Ferrous iron transport protein A (FeoA) is a small protein of the bacterial Feo iron uptake system. The site considered here is made mostly of loops, with neighbouring strand and helix residues, and the binder is a nanobody, numbered sequentially along its chain. All structures and binding effects described here are computed, and none has been measured.

Target sequence: MTTSDISKSNTQTITTLDVLPPNHRGTITCVHGAGAFKKRILGMGIVAGTEIETVRSAPLGDPVEYRLKGYCLSLRKSEAKLIEINNVTEIK

Starting nanobody: EVQLVESGGGLVQAGGSLRLSCVASGISLSNNILAWYRQPPGNERDWVATISTSSTYYADSVKGRFTVSRDNAKNTLYLQMNSLEPEDTATYYCWDISAAIWGQGTLVTVSS

Structure prediction before any mutation:
């Protein structure tokens, strides 16, 4: 155990879900917005700490299909922009 | 300071080709997940292509026409665009997903 571990100095790399490309996953860090939108997003299980992956880009750019906890859901890009992620990795 | 700088955009006739470059400074592109996005006039940014350590991926609309590649010695990401169509008109952005850094964009205009 060390309280001064600095081996990975940049842990603040944050992006938004709308730019997570297909075949990649990220970890949700924050969901922005308020009211009915935020209630709906939380009801989909989109909460901090959860991994999410992009399954496919829509042919017309909206909506985009995602997978979270083994089930699929769709979000518009305008909605995905309000969901912060980190730790983007390639699947497989 | 960390920067990504795109270049190679311009005006081109339908059916033509362009090669875009994205030069990084202040970071190494080696082993990073890198992507090209484009923003058509009046529209949201669309994913175009991704290059990772093991694979390349393409949007269906550009498969077979565009090729993403990386030159680690020059710290540069490329996008070769062939058989260009007017629908490819957009500002093209280089995106280092690992570092969460965008370039400023380079404009590609494809005329009929």
């Amino acid at each position: 155990m060390t309280t001064s571990d600095i081996s990975k100095s940049n842990t603040q790399t944050i992006t938004t879900l709308d730019v997570l490309p297909p075949n990649h996953r990220g970890t949700i860090t924050c969901v922005h917005g308020a009211g009915a939108f935020k209630k709906r997003i939380l009801g989909m299980g989109i909460v901090a700490g959860t991994e999410i992956e992009t399954v496919r880009s829509a042919p017309l750019g909206d909506p985009v299909e995602y997978r979270l906890k083994g089930y699929c859901l769709s979000l518009r890009k305008s909605e995905a922009k309000l969901i912060e992620i980190n730790n983007v990795t390639e699947i497989k | 300071e960390v920067q990504l700088v795109e270049s190679g955009g311009g005006l081109v006739q339908a059916g033509g080709s362009l090669r875009l470059s994205c030069v990084a400074s202040g970071i190494s592109l080696s082993n990073n997940i890198l992507a090209w996005y484009r923003q058509p006039p009046g529209n949201e940014r669309d994913w175009v292509a991704t290059i990772s350590t093991s694979s390349t991926y393409y949007a269906d609309s550009v498969k077979g026409r565009f090729t993403v590649s990386r030159d680690n010695a020059k710290n540069t990401l490329y996008l070769q665009m062939n058989s260009l169509e007017p629908e490819d008109t957009a500002t093209y952005y280089c995106w280092d997903i690992s570092a969460a850094i965008w370039g400023q964009g380079t404009l590609v205009t494809v005329s009929s």

In the starting model, the nanobody's Tyr37, Trp47, Trp95 and Trp102 gather around the target's nonpolar Val19, Pro21 and Pro22. CDR2 hydrogen bonds to the target's Glu90, and framework Asp46 forms a salt bridge with its Lys77. Below, substitutions are always in the nanobody, and the residues they contact belong to the target. Each mutant is compared with the parent sequence, the best design up to that point.

The first mutant is Ile33Val+Ile97Thr. Ile33, in CDR1, packs against His24, Val88 and Thr89, while Ile97, in CDR3, rests on Pro21 and Val88. The predicted effect is strongly negative, and no reliable binding mode emerges. Both side chains shrink and one turns polar, which probably weakens the cover over Val88.

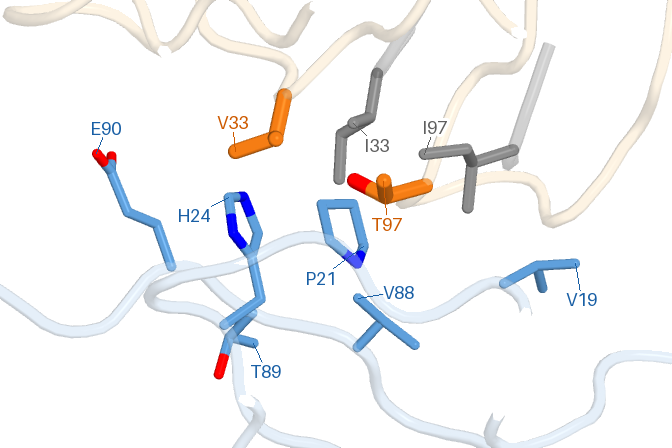
Ile33Val+Ile97Thr near target Pro21, His24 and Val88, with old side chains gray, new ones orange and target residues blue. Throughout, dashed lines are the polar contacts of just the one model drawn; the text counts only contacts that most of the models share.

Ile97Leu+Ser98Thr changes the same Ile97 along with Ser98, which only grazes Thr13. The modelled interface improves, and this becomes the parent sequence. Leu97 keeps Pro21 but leaves Val88, and Thr98 has no lasting contact. Further along CDR3, the Ala99 backbone now hydrogen bonds to Gln12, Ala100 pairs backbone to backbone with Thr13, and Ile101 packs on Gln12. The pair may work by seating the loop better against the target.

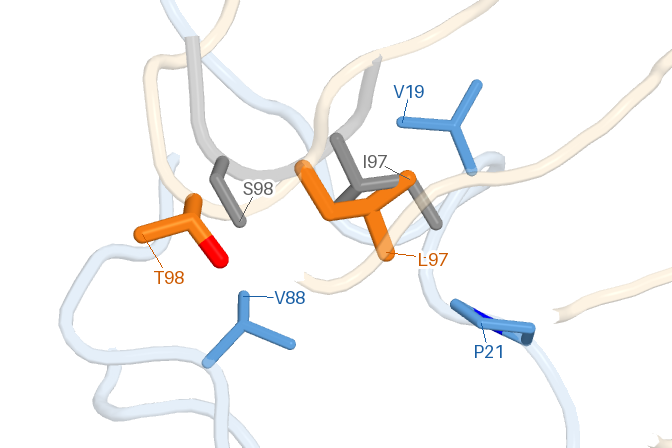
Ile97Leu+Ser98Thr with target Val19, Pro21 and Val88.

In the new parent, Ile33 touches His24 and Thr89, and Thr50 of CDR2 also lies against His24. With Ile33His+Thr50Asp, the interface deteriorates sharply and the nanobody cannot be placed with confidence. A polar ring and a carboxylate may be costly to bury where the parent relies on simple packing.

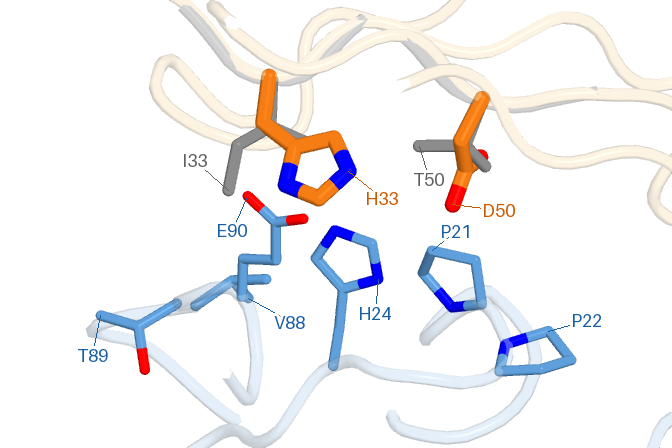
Ile33His+Thr50Asp laid onto the parent's pose, near target Pro21, His24 and Thr89.

Ile33Phe+Ser52Thr enlarges both the residue on His24 and Thr89 and a CDR2 serine that hydrogen bonds to Glu90. The predicted effect is heavily negative, with no dependable pose. Threonine retains a hydroxyl, so crowding by the phenyl ring is a plausible cause, though the two substitutions cannot be separated.

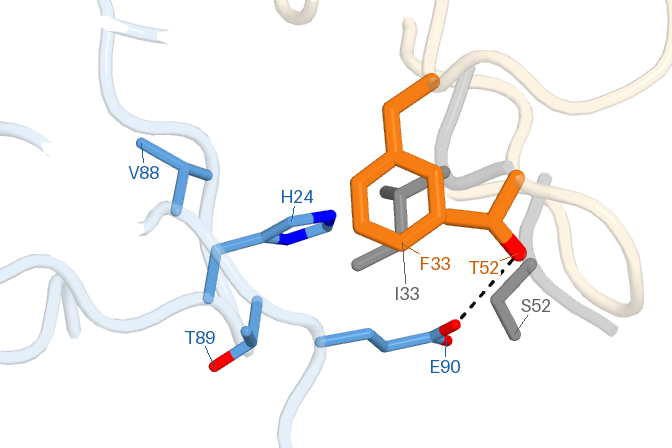
Ile33Phe+Ser52Thr with target His24, Thr89 and Glu90.

Leu97Thr+Ile101Arg replaces the CDR3 side chains that pack on Pro21 and Gln12, respectively. The modelled interface deteriorates so far that no convincing complex forms. As in the earlier Thr97 mutant, a hydroxyl may be a poor partner for proline, and the long, charged arginine could add to the loss.

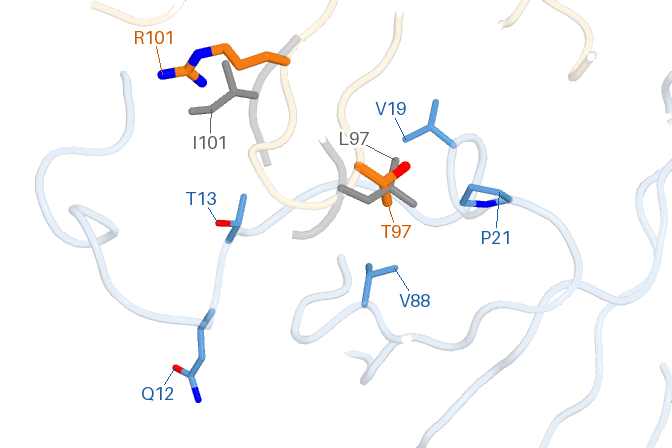
Leu97Thr+Ile101Arg near target Gln12, Thr13 and Pro21.

Ser30Arg+Asn31Gly+Leu97Val alters two CDR1 residues with no stable target contact, plus the leucine on Pro21. Here the predicted effect is positive, and all three substitutions are carried forward. Val97 packs on Val88, while Trp95 now reaches Pro21, so the shorter side chain may let the tryptophan settle closer. Arg30 and Gly31 still make no steady contact, and any contribution from them is presumably indirect.

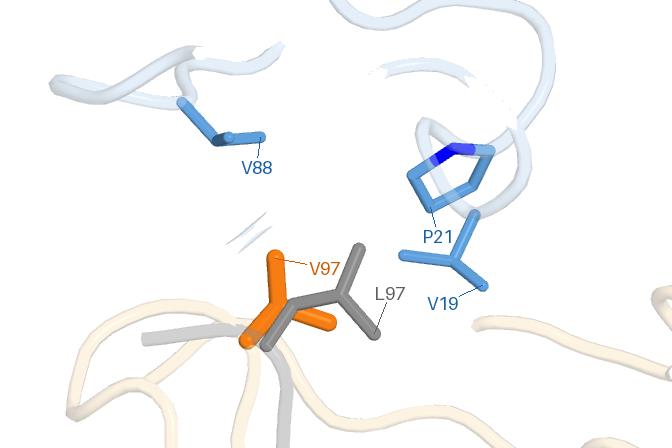
Leu97Val with target Val19, Pro21 and Val88.

Trp95His+Val97Met acts on that arrangement, in which Trp95 covers Thr15, Val19 and Pro21 and Val97 meets Val88. The interface deteriorates markedly in the model. Met97 spreads over Val19, Pro21 and Val88, Ile33 reaches Val88 and Ser54 bonds to Glu90, but His95 only brushes Thr15 and Val19. The added contacts apparently cannot replace the broad indole surface.

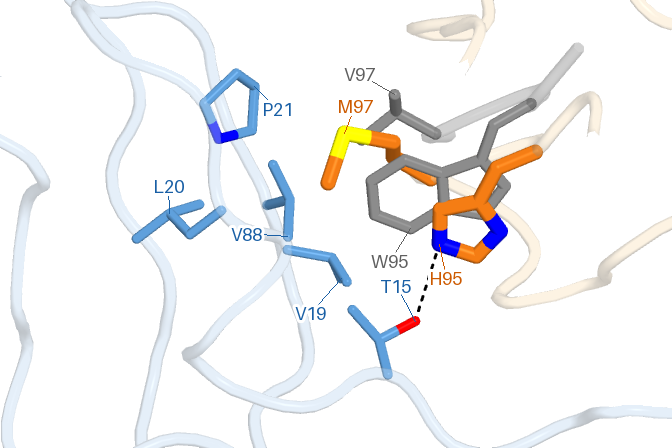
Trp95His+Val97Met near target Thr15, Val19, Pro21 and Val88.

Ile33Leu+Ser55Gly+Ala99Ser involves all three CDRs. In the parent, Ile33 packs on His24 and Thr89, Ser55 hydrogen bonds to Glu90, and the Ala99 backbone bonds to Gln12. The predicted effect is strongly negative, leaving the pose unresolved. Glycine has no hydroxyl to offer Glu90, and leucine's different branching may fit less well than isoleucine's.

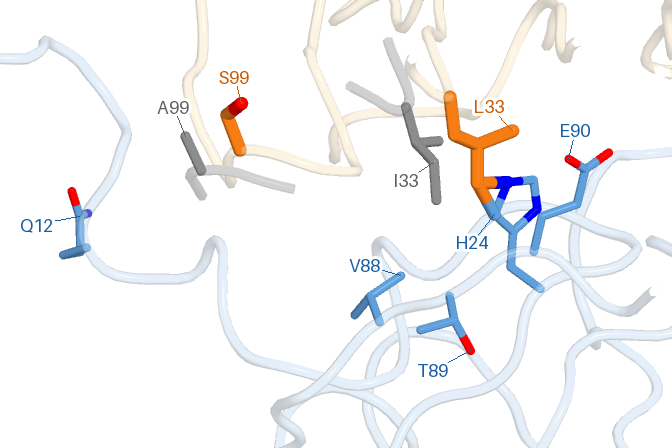
Ile33Leu+Ala99Ser with target Gln12, His24 and Thr89.

Arg30Ser+Val97Ile+Thr98Ser restores three starting residues, of which only position 97 currently has a steady partner, Val88. The modelled interface deteriorates substantially. Ile97 touches Pro21 and Val88, and the Ser98 backbone bonds to Thr13, while Ser30 stays clear of the target. However, Trp95 leaves Pro21, Ser55 releases Glu90, and Ala100 trades a hydrogen bond to Thr13 for packing. Only Gly31 now differs from the start, so it seems insufficient on its own to sustain the gains.

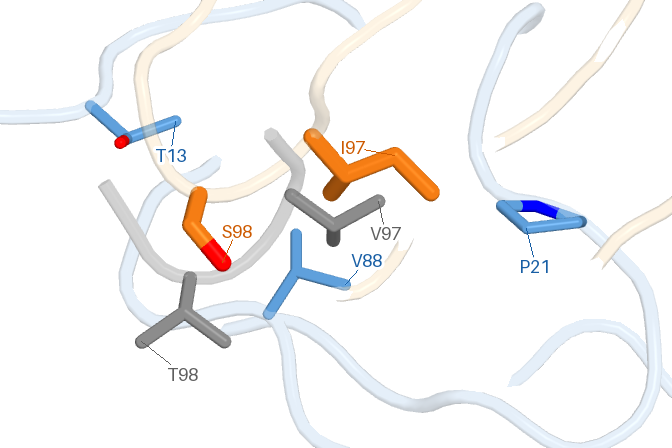
Val97Ile+Thr98Ser near target Thr13, Pro21 and Val88.

Ser55Gly+Ala100Val+Ile101Leu changes the serine bonded to Glu90, the alanine whose backbone bonds to Thr13, and the isoleucine on Gln12. No trustworthy pose results, and the predicted effect is strongly negative. Besides the missing hydroxyl, a branched valine might hinder the close approach that backbone pairing requires.

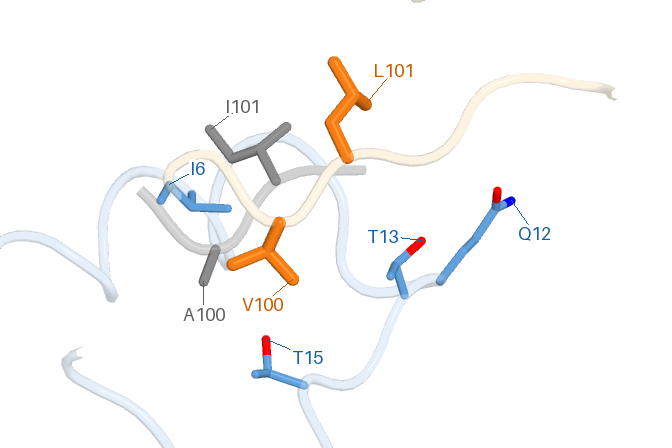
Ala100Val+Ile101Leu with target Gln12, Thr13 and Thr15.

In Ser52Gly+Val97Asp, the residues replaced are a hydrogen bond partner of Glu90 and the valine against Val88. The interface deteriorates severely, and the model finds no settled placement. Either substitution could be responsible, since one removes a hydroxyl from the glutamate and the other puts a charge beside nonpolar side chains.

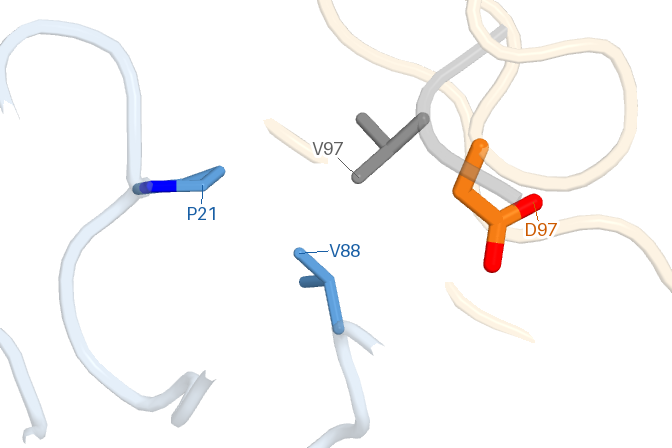
Val97Asp laid onto the parent's pose, beside target Pro21 and Val88.

Ser52Thr+Val97Pro revisits those contacts with Glu90 and Val88. Its predicted effect is also strongly negative, without a credible binding mode. Proline is nonpolar, but it restricts the backbone and may bend CDR3 away from the shape that fits. A contribution from Thr52 cannot be excluded.

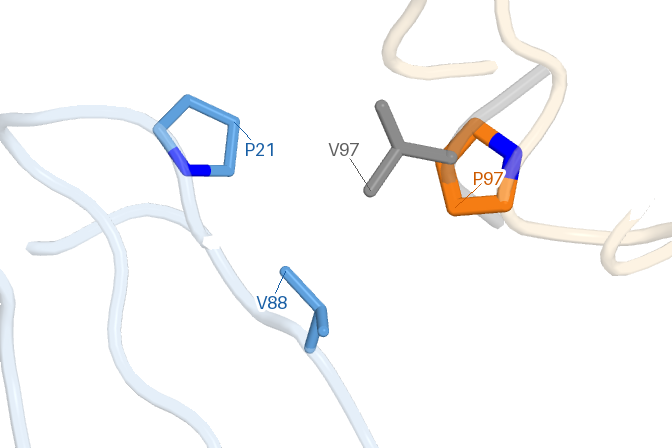
Val97Pro laid onto the parent's pose, beside target Pro21 and Val88.

Ile33Asn+Trp95Leu+Ala100Ser replaces the isoleucine on His24 and Thr89, the tryptophan across Thr15, Val19 and Pro21, and the alanine paired with Thr13. The modelled interface deteriorates greatly, with no well-defined complex. The likely cost is lost nonpolar surface, because leucine covers much less than tryptophan and asparagine is polar.

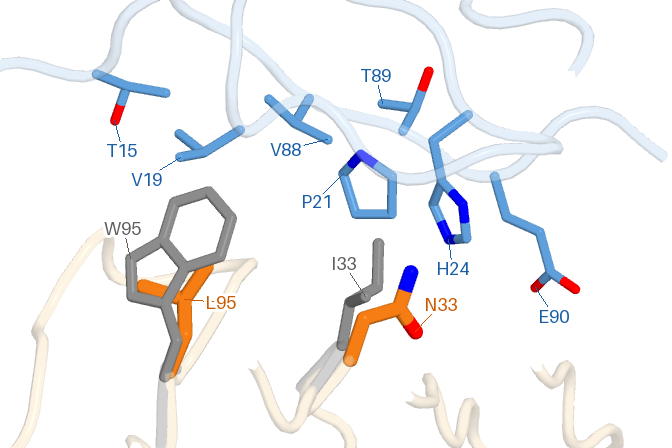
Ile33Asn+Trp95Leu laid onto the parent's pose, near target Val19, Pro21, His24 and Thr89.

Thr50Ile+Val97Ile+Ala100Pro changes residues that meet His24, Val88 and Thr13, in that order. The predicted effect is negative by a wide margin. Both isoleucines add Pro21 to their contacts and Ile33 reaches Glu90, but Pro100 merely skims Thr13 and Thr15. The Arg45 backbone bond to Lys77 also disappears, as do the Ser55 bond and Tyr57 packing at Glu90. Proline lacks an amide hydrogen, which probably explains the broken pairing with Thr13.

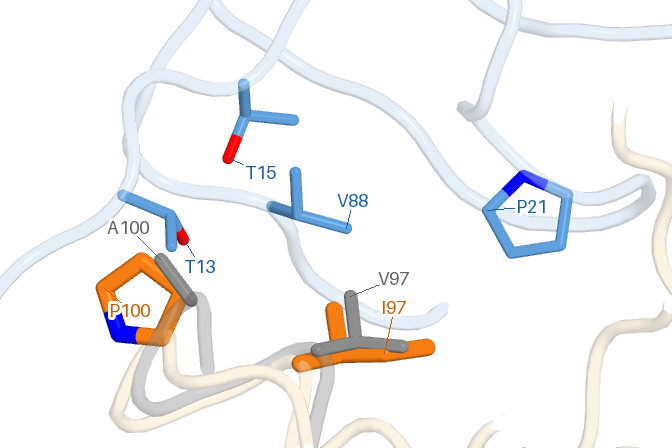
Val97Ile+Ala100Pro with target Thr13, Thr15, Pro21 and Val88.

Ser55Gly+Ala99Thr alters the serine that bonds to Glu90 and the alanine whose backbone bonds to Gln12. The interface deteriorates drastically and the pose becomes uncertain. Threonine could in principle keep a backbone bond, and the earlier Gly55 mutants fare similarly, so suspicion falls on the loss of the serine.

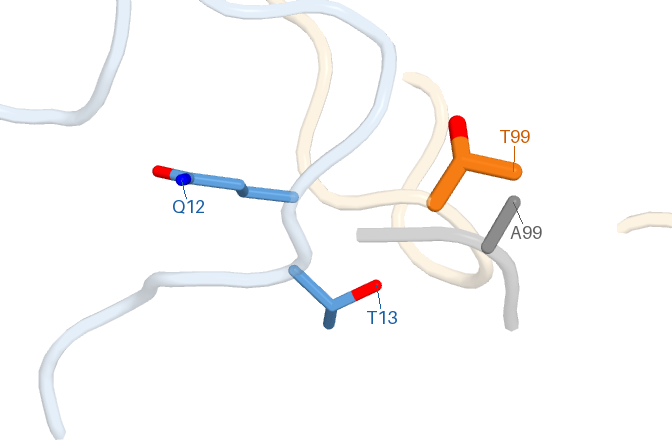
Ala99Thr beside target Gln12 and Thr13.

Tyr57Leu+Ala99Gln pairs another change at the Gln12 contact with one at Tyr57, a CDR2 residue that packs on Asn23, His24 and Glu90 and hydrogen bonds to the glutamate. The predicted effect is strongly negative, and no reliable pose remains. Leucine supplies neither the flat ring nor the hydroxyl, a likely cause, although Gln99 may share the blame.

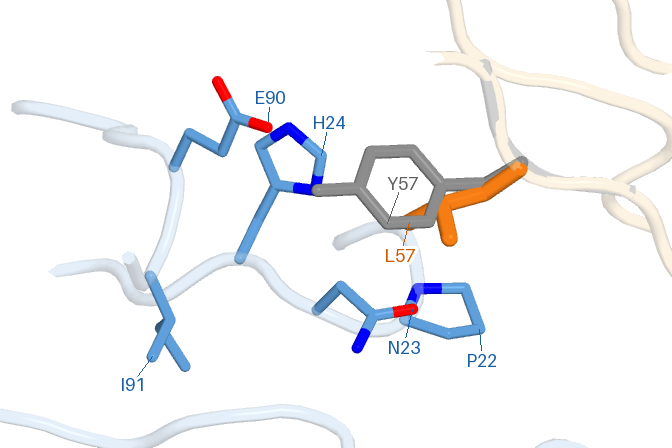
Tyr57Leu laid onto the parent's pose, near target Asn23, His24 and Glu90.

Ser52Thr+Ala100Pro changes residues that hydrogen bond to Glu90 and Thr13, respectively. The modelled interface deteriorates considerably. Thr52 keeps the bond to Glu90 and packs against it, and Ser54 joins in. Pro100, however, hardly reaches Thr13, while Trp102 loses Thr13 and Thr50 loses His24. With the glutamate still engaged, the lost backbone pairing is the likelier explanation.

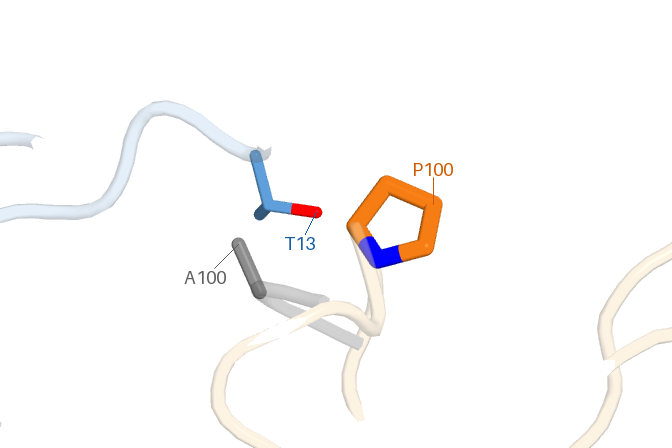
Ala100Pro beside target Thr13, with the parent laid onto the mutant's pose.

The best design overall is the parent sequence carrying Ser30Arg+Asn31Gly+Ile97Val+Ser98Thr relative to the start. Its predicted binding is far better than that of the starting nanobody, although the modelled interface is only moderately confident.

Final nanobody: EVQLVESGGGLVQAGGSLRLSCVASGISLRGNILAWYRQPPGNERDWVATISTSSTYYADSVKGRFTVSRDNAKNTLYLQMNSLEPEDTATYYCWDVTAAIWGQGTLVTVSS

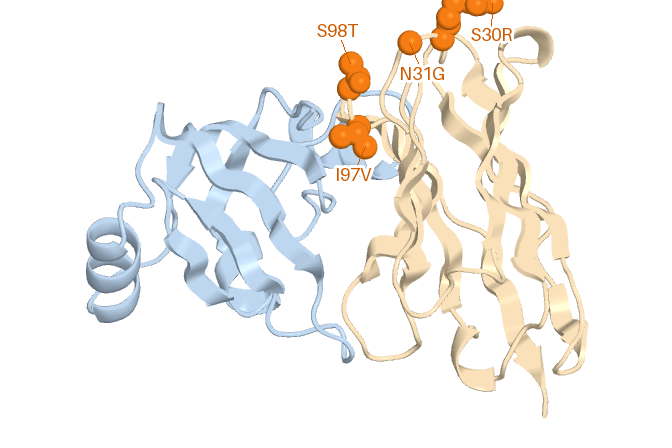
The final complex, with the target pale blue, the nanobody pale orange and side chains that differ from the start as orange spheres.

The predictions favor a binder that covers the target's Val19, Pro21, Pro22 and Val88 with nonpolar side chains. The nanobody does this with a large aromatic at position 95 and a compact aliphatic residue at 97, supported by framework Tyr37, Trp47 and Trp102. Valine at 97 appears in the best design and leucine also features in a gain, whereas mutants with threonine, aspartate or proline there lose their pose. Isoleucine is the preferred residue at 33, against the target's His24 and Thr89.

Around this patch, the models favor hydroxyls at 52, 55 and 57 for the target's Glu90, with the Tyr57 ring on Asn23 and His24. They also favor alanines at 99 and 100, whose backbones bond to the target's Gln12 and Thr13, with Ile101 alongside. Acidic Glu44 and Asp46 complement the target's Lys81 and Lys77, though no mutant tests these framework contacts. Because substitutions always come in combinations, each preference is an inference. On that basis, the predictions argue against polar residues at 33 and 97, a smaller side chain at 95, glycine at 52 or 55, and proline at 100.